How can a small protein hold a surface that mixes oily and charged groups? This site, on a DUF4219 domain-containing protein from Spodoptera exigua, spans helices, a short strand and loops, with methionines and aromatic rings lying among lysines and acidic residues. A binder has to cover the nonpolar parts without stranding polar groups that would otherwise be satisfied by water.

The target sequence is: MTTSSNGPYTMEKLKGTENYSTWKFSMKMVLIHEELWEYVEQETSDDKKGNKALARIALSVQPSVIPYIRTAKSAYEAWNNLKKKDVRRQRSMQKTRLTQEFVWN

The starting design, an 88-residue minibinder, is: MRVVRLEDLSEEELEELFKQQLEIFRSGIDRYLEEGISDEDFEDEDEEQGLASYLRYFRKHSPPYFEEFAERYEGYPRFRRIIERVES

Backbone model:
Amino acid sequence: MTTSSNGPYTMEKLKGTENYSTWKFSMKMVLIHEELWEYVEQETSDDKKGNKALARIALSVQPSVIPYIRTAKSAYEAWNNLKKKDVRRQRSMQKTRLTQEFVWN
Amino acid sequence: MRVVRLEDLSEEELEELFKQQLEIFRSGIDRYLEEGISDEDFEDEDEEQGLASYLRYFRKHSPPYFEEFAERYEGYPRFRRIIERVES
Repeated sequence: MTTSSNGPYTMEKLKGTENYSTWKFSMKMVLIHEELWEYVEQETSDDKKGNKALARIALSVQPSVIPYIRTAKSAYEAWNNLKKKDVRRQRSMQKTRLTQEFVWN
Repeated sequence: MRVVRLEDLSEEELEELFKQQLEIFRSGIDRYLEEGISDEDFEDEDEEQGLASYLRYFRKHSPPYFEEFAERYEGYPRFRRIIERVES
């Protein structure tokens, strides 16, 4: 039995560093599939498509991640805000000899 | 787009989710390849790690769909490298 959800696709919400790589790949594929990736890849003047891309990103993250997106004025900024936060967390991990669970803060 | 937590789904819903995700991945990857995505996109370790993580999940939980993906993309060096890493 093929079960159709209310959308063409489903993905796991971004929780933080532990699933950022998986989320990033899935989200990029979704954005490419919906022909929205160009509005994430760079700043654009198309507010309608850009806002749709931003909404897709915002809807795909857990509430604890929303603060990093709320300040973004575009999908480009939201994507790069999340990238910057993950890079900073990864650098902190590399300096630590002990393994720790990551939580976005 | 529908966003869920995997723990909220039944086994039947999980299987349907993975089928839909694989189809989205094929569509997105094919467009990615057709648009000539630059080497810079594959210099991003997060994207390679993300794909590998997804493929490892499919291989464990949906072997037929992993095999279908591997067969389709085995001819592309970037994806073959990732697939071989998952299979080792």

All structures and outcomes here come from computational prediction, and none has been checked by experiment. Each round mutates the baseline, the best design so far, and is judged against it.

Q: The starting design has no reliable pose, so L51, in the binder's second helix, has no known partner. What does L51V do?

A: It is predicted to be harmful, and the baseline stays. The pose remains uncertain, so contacts cannot explain the result.

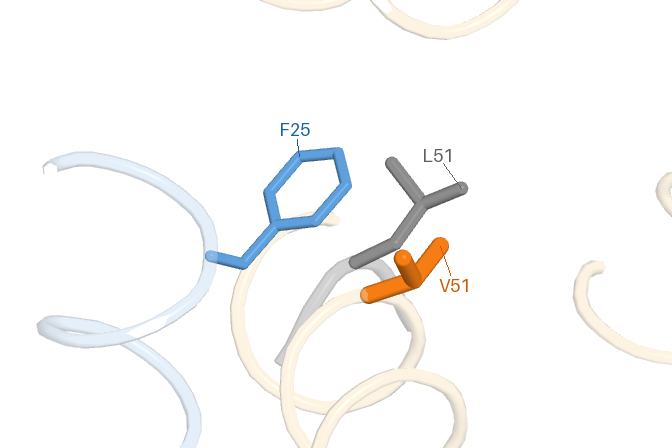
L51V near target F25, with the old side chain in gray, the new one in orange and target residues in blue. These views use one predicted model apiece and draw its polar contacts as dashes; a bond that most other predictions lack is treated as absent in the text.

Q: Binder S27, in the first helix, also has no contacts that can be assigned. How does S27F fare?

A: The mutation is predicted to be harmless but brings no gain, and is set aside. Adding the aromatic ring leaves the pose unsettled.

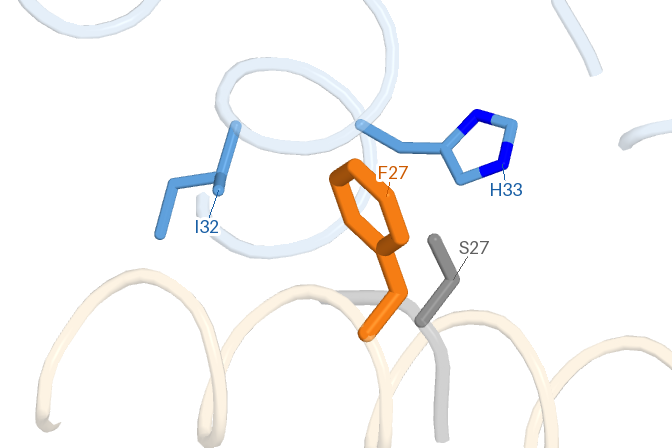
S27F with target I32 and H33.

Q: R31K/E40K changes a first-helix arginine and a loop glutamate of the still unplaced binder. What follows?

A: The pair is predicted to be helpful and becomes the baseline. A pose now emerges, with binder K31 hydrogen bonding to the backbone of target H33 and forming a salt bridge with target E35. Binder K40 makes no lasting contact. A positive charge suits E35, but arginine also has one, and neither mutation can be credited alone.

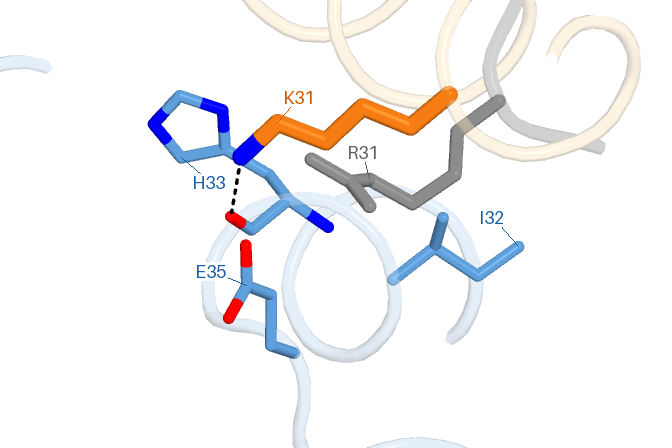
R31K with target I32, H33 and E35.

Q: The binder's loop residue F42 rests against target F25. What is the effect of F42N?

A: It is predicted to be tolerated, without an advantage, so F42 stays. The asparagine has no steady partner, and binder Q21 loses a hydrogen bond to the backbone of target T10, while binder D46 gains packing on target S21. The ring contact seems dispensable in this baseline.

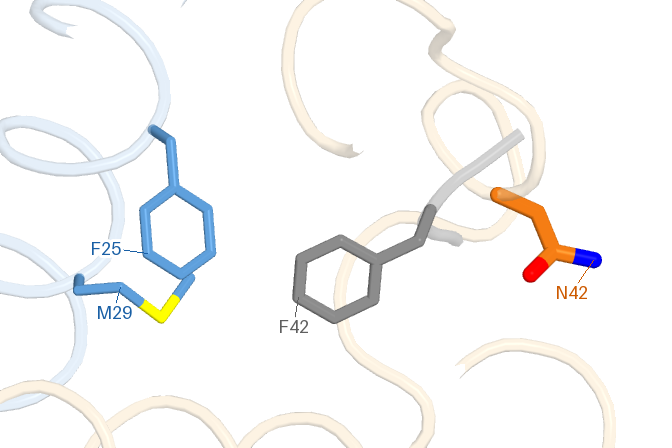
F42N with target F25 and M29.

Q: Binder Y32, in the first helix, lies against target I32. How does Y32L compare?

A: Leucine is predicted to be advantageous and is carried forward. It touches the same I32, so the contacts alone do not explain the gain. A compact aliphatic side chain may simply fit against isoleucine better than a bulky ring bearing a hydroxyl.

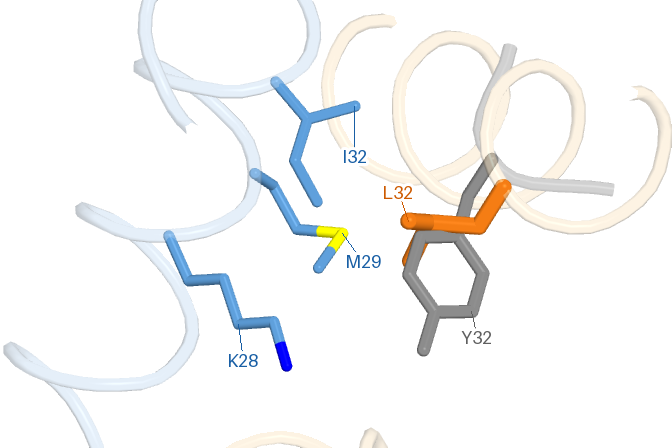
Y32L with target K28, M29 and I32.

Q: V4, in the binder's strand, packs against target T10 and makes backbone hydrogen bonds with target M11 and K13. What happens with V4H?

A: The mutation is predicted to be neutral and is not kept. The pose shifts, leaving the histidine just grazing target T3. Binder M1 loses its packing on target Y9 and M11, and binder R2 its backbone bond with Y9, while binder Y54 gains a hydrogen bond to target S26. A similar outcome can evidently hide a different arrangement.

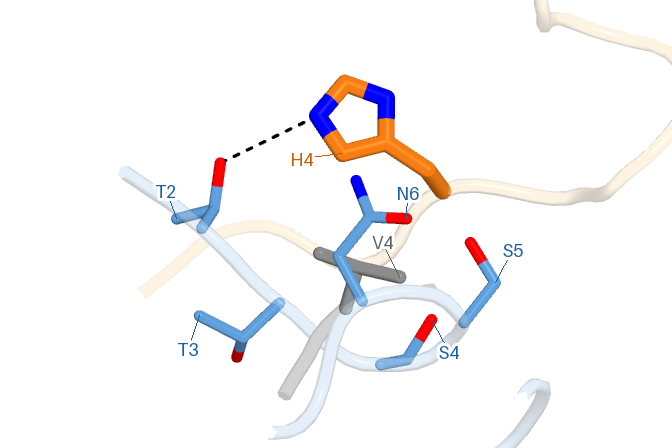
V4H with target T2 through N6, the old binder laid onto the new pose.

Q: Binder R5, in the loop after the strand, only brushes target Q62. What does R5M do?

A: Methionine is predicted to be helpful and joins the baseline. It packs against target K13 and K15, and a close approach between the like charges of binder D46 and target D86 disappears. Lysines have long hydrocarbon stems, which an uncharged side chain can probably cover without the repulsion an arginine would meet.

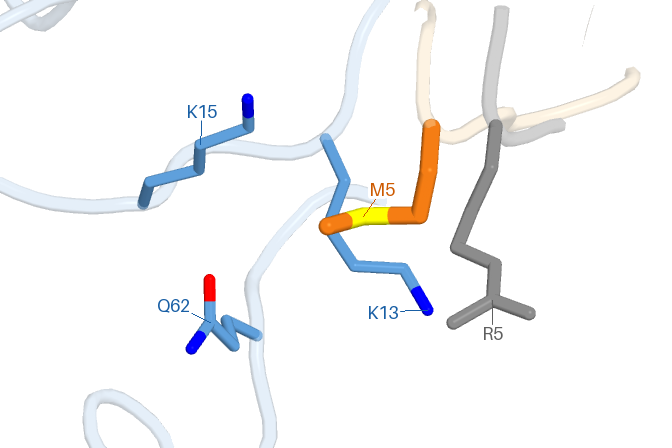
R5M with target K13, K15 and Q62.

Q: The binder's strand residue V3 touches target K13 and S60, and its first-helix Q21 hydrogen bonds to the backbone of target T10. How does V3F/Q21M fare?

A: Together they are predicted to be advantageous, and both are kept. Binder F3 reaches target M11 and L59 as well as K13 and S60, while binder M21 packs on target S26 in place of the old bond. Binder M1 also meets target V30, though binder D46 again nears target D86. Broader nonpolar packing is a plausible cause, with each mutation's share unknown.

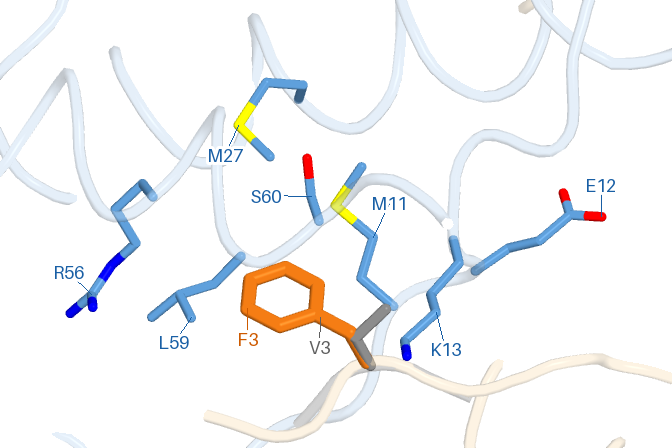
V3F with target M11, K13, L59, S60 and neighboring residues.

Q: In the binder's second helix, D46 packs on target Y20, hydrogen bonds to S21 and sits near the like charge of D86. Binder Y54 packs on target T22 and hydrogen bonds to S26. What comes of D46L/Y54K?

A: This pair is predicted to be severely damaging and is discarded. The binder no longer has a reliable pose. Losing both hydrogen-bonding groups and the ring probably outweighs any relief of charge repulsion, although either mutation could bear most of the blame.

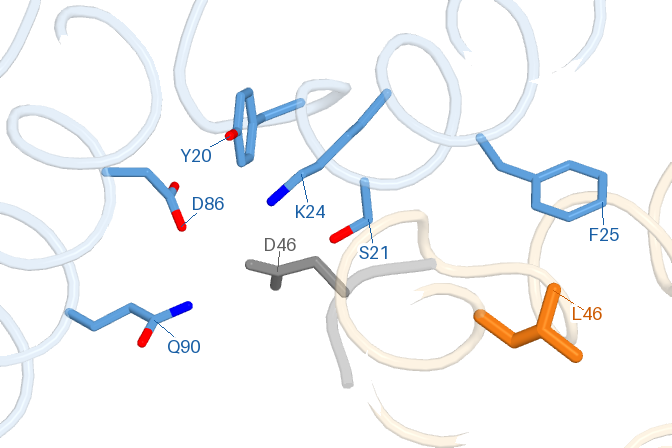
D46L with target Y20, S21, K24 and D86, the variant laid onto the earlier design's pose.

Q: Binder L17, in the first helix, packs on target T10, and the binder's loop residue D44 forms a salt bridge with target K24. What about L17Q/D44E?

A: The combination is predicted to be harmful, so the baseline holds. Binder Q17 adds hydrogen bonds to T10, and binder E44 bridges to both target K24 and K83. However, binder R2 loses its packing on T10, and binder V4 and M5 lose their hold on target K13. The new polar contacts may not repay this loosening around the strand.

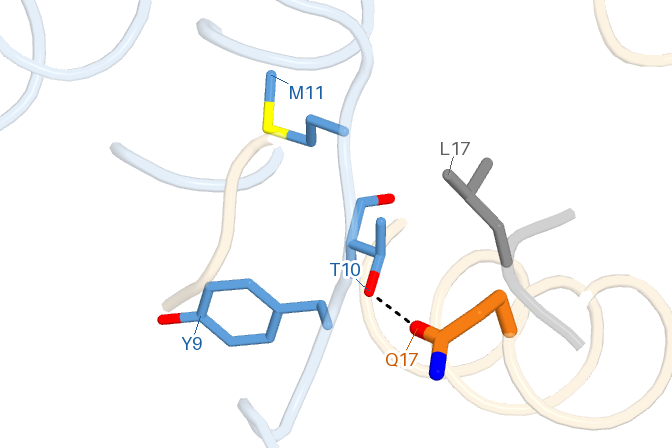
L17Q with target Y9, T10 and M11.

Q: Binder E47, in the second helix, lies against target K24 and K28 and forms a salt bridge with the latter. What does E47D change?

A: The shorter acid is predicted to be harmless, with no benefit, and E47 remains. Aspartate keeps the salt bridge and packs on target F25 instead, suggesting that either length can serve K28.

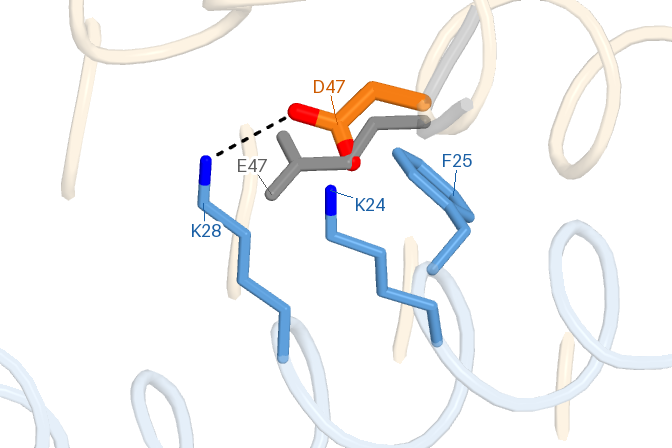
E47D with target K24, F25 and K28.

Q: The binder's loop residue E7 forms a salt bridge with target K15, and its first-helix I24 packs on target Y9, M29, V30 and H33. How does E7A/I24V fare?

A: It is predicted to be damaging and is dropped. The alanine has no steady partner, and the valine no longer reaches H33. Binder V4 and M5 again lose contact with target K13, and binder M1 with V30. The missing salt bridge, the reduced packing or both could be responsible.

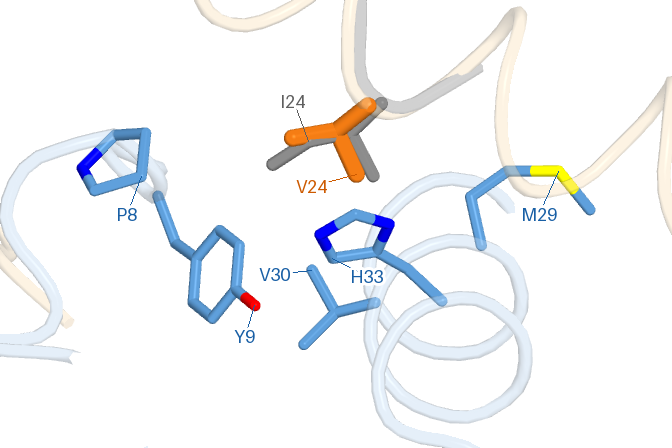
I24V with target P8, Y9, M29, V30 and H33.

Q: Binder L6, in the loop following the strand, rests on target E12. What is the effect of L6P?

A: Proline is predicted to be harmful here, and leucine stays. The new residue makes no lasting contact, binder V4 loses its backbone bond with target K13, and binder M5 leaves target K13 and K15. Proline restricts the backbone and lacks an amide hydrogen, so it likely distorts the neighboring segment too.

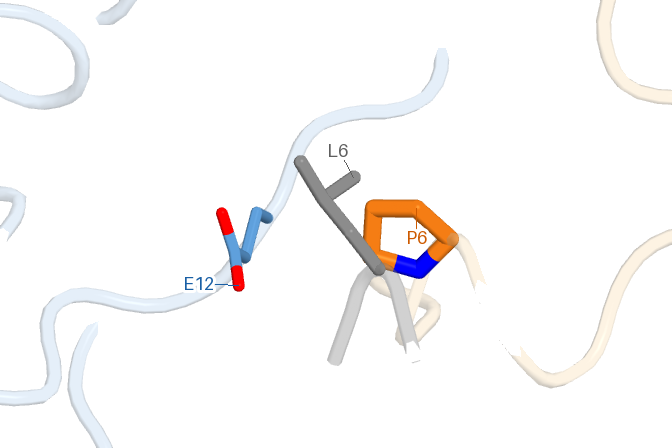
L6P with target E12.

Q: F3, in the binder's strand, packs against target M11, K13, L59 and S60. What happens with F3R?

A: The mutation is predicted to be damaging and is not adopted. Arginine finds no steady partner, binder M1 loses target M11 and V30, and binder R2 loses its backbone bond with target Y9. This largely nonpolar patch beside a lysine appears to suit valine or phenylalanine better than a positive charge.

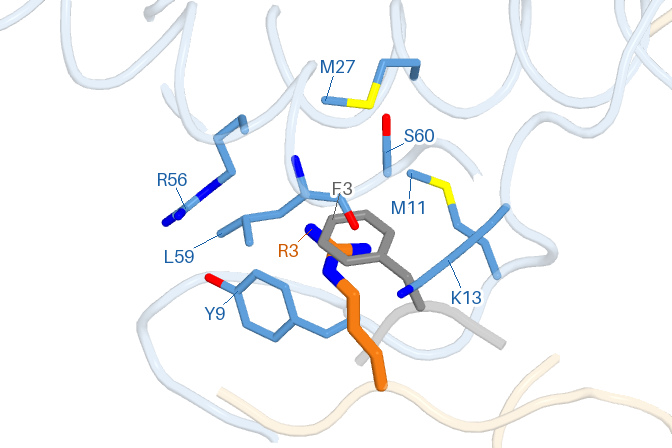
F3R with target M11, K13, L59, S60 and neighboring residues.

Q: The binder's loop residue K40 has no steady partner, and its second-helix S53 only grazes target T22. What does K40Y/S53K do?

A: Both together are predicted to be tolerated, but the baseline is no better for them and stays as it is. Binder Y40 brushes target E41, while binder K53 hydrogen bonds to target S21 and packs on T22. These contacts may be too exposed to water to add much.

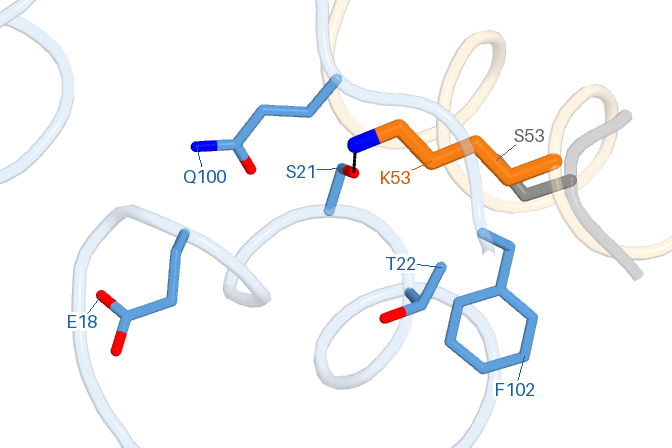
S53K with target S21, T22, Q100 and F102.

Q: Binder M21, in the first helix, packs on target S26, and binder L51, in the second, on target F25. How does M21Y/L51I compare?

A: The pair is predicted to be harmful and is left behind. Both old contacts survive, and binder Y21 adds packing on target M11 and a hydrogen bond to the backbone of E12. Other contacts appear too, while binder I24 loses target H33, so the contacts offer no clear explanation. Isoleucine, like the valine tried earlier, branches near the backbone and suits helices less than leucine, which may contribute.

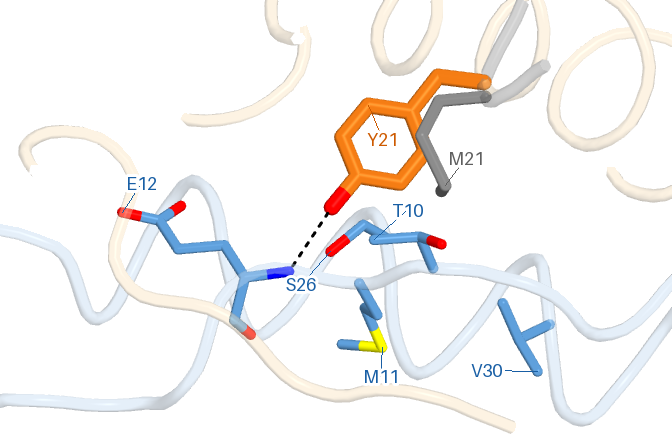
M21Y with target T10, M11, E12, S26 and V30.

Q: The binder's first-helix L17 packs on target T10, and its loop residue D41 has no steady partner. What comes of L17Y/D41A?

A: These mutations are predicted to be helpful and form the new baseline. Binder Y17 packs on target T10 and M11 and hydrogen bonds to the backbone of E12, while the backbone of binder A41 bonds to target K28. Binder Q20 gains packing on T10, though binder M1, R2 and Y54 each give up some contact. Tyrosine may combine nonpolar cover with a hydrogen bond better than leucine or glutamine, but the alanine could also explain the gain.

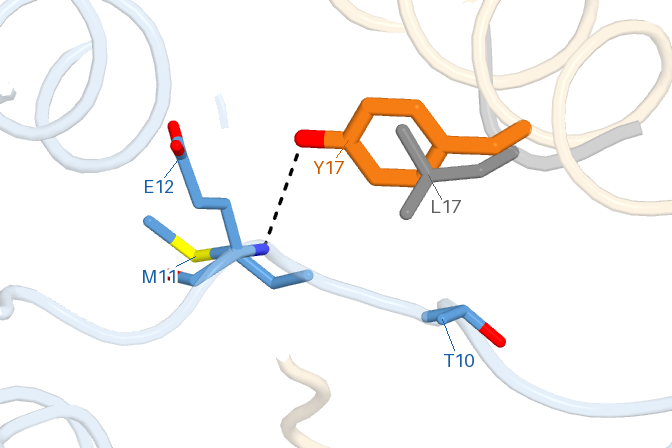
L17Y with target T10, M11 and E12.

The best design overall carries V3F/R5M/L17Y/Q21M/R31K/Y32L/E40K/D41A. It is predicted to be far better than the start and has a confidently modelled interface.

Its sequence is: MRFVMLEDLSEEELEEYFKQMLEIFRSGIDKLLEEGISDKAFEDEDEEQGLASYLRYFRKHSPPYFEEFAERYEGYPRFRRIIERVES

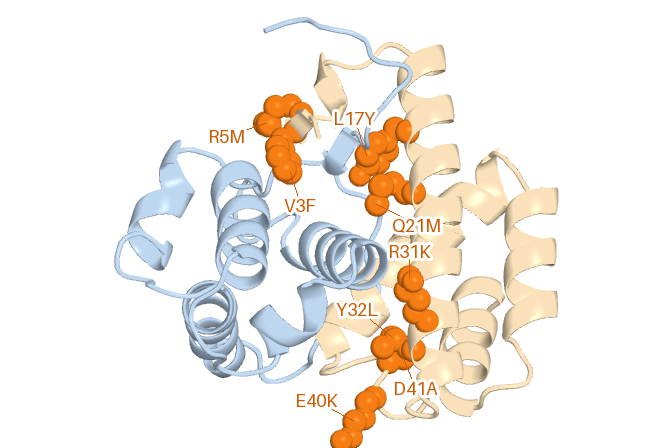
The whole final complex, with the target in pale blue, the binder in pale orange and side chains that differ from the start as orange spheres.

For this target, the predictions favor a binder strand whose positions 2 and 4 pair through the backbone with target Y9, M11 and K13. Around that strand they favor phenylalanine at binder position 3 against target M11 and L59, methionine at 5 along the target's lysines, leucine at 6 and an acid at 7 facing target K15.

In the binder's first helix, the favored design has tyrosine at 17 over the target strand, methionine at 21, isoleucine at 24 against target M29 and V30, lysine at 31 near target E35 and leucine at 32 against target I32. Further along, binder acids at 43, 44 and 47 meet target K83, K24 and K28, while binder D46, L51 and Y54 cover the target's stretch from Y20 to S26. Several of these choices are supported only as parts of paired mutations.

The predictions argue against arginine at binder position 3, proline at 6, branching near the backbone at 51 and, above all, replacing D46 and Y54 together. Extra polar contacts do not appear worth having when they come with a looser hold on the target's strand and neighboring K13.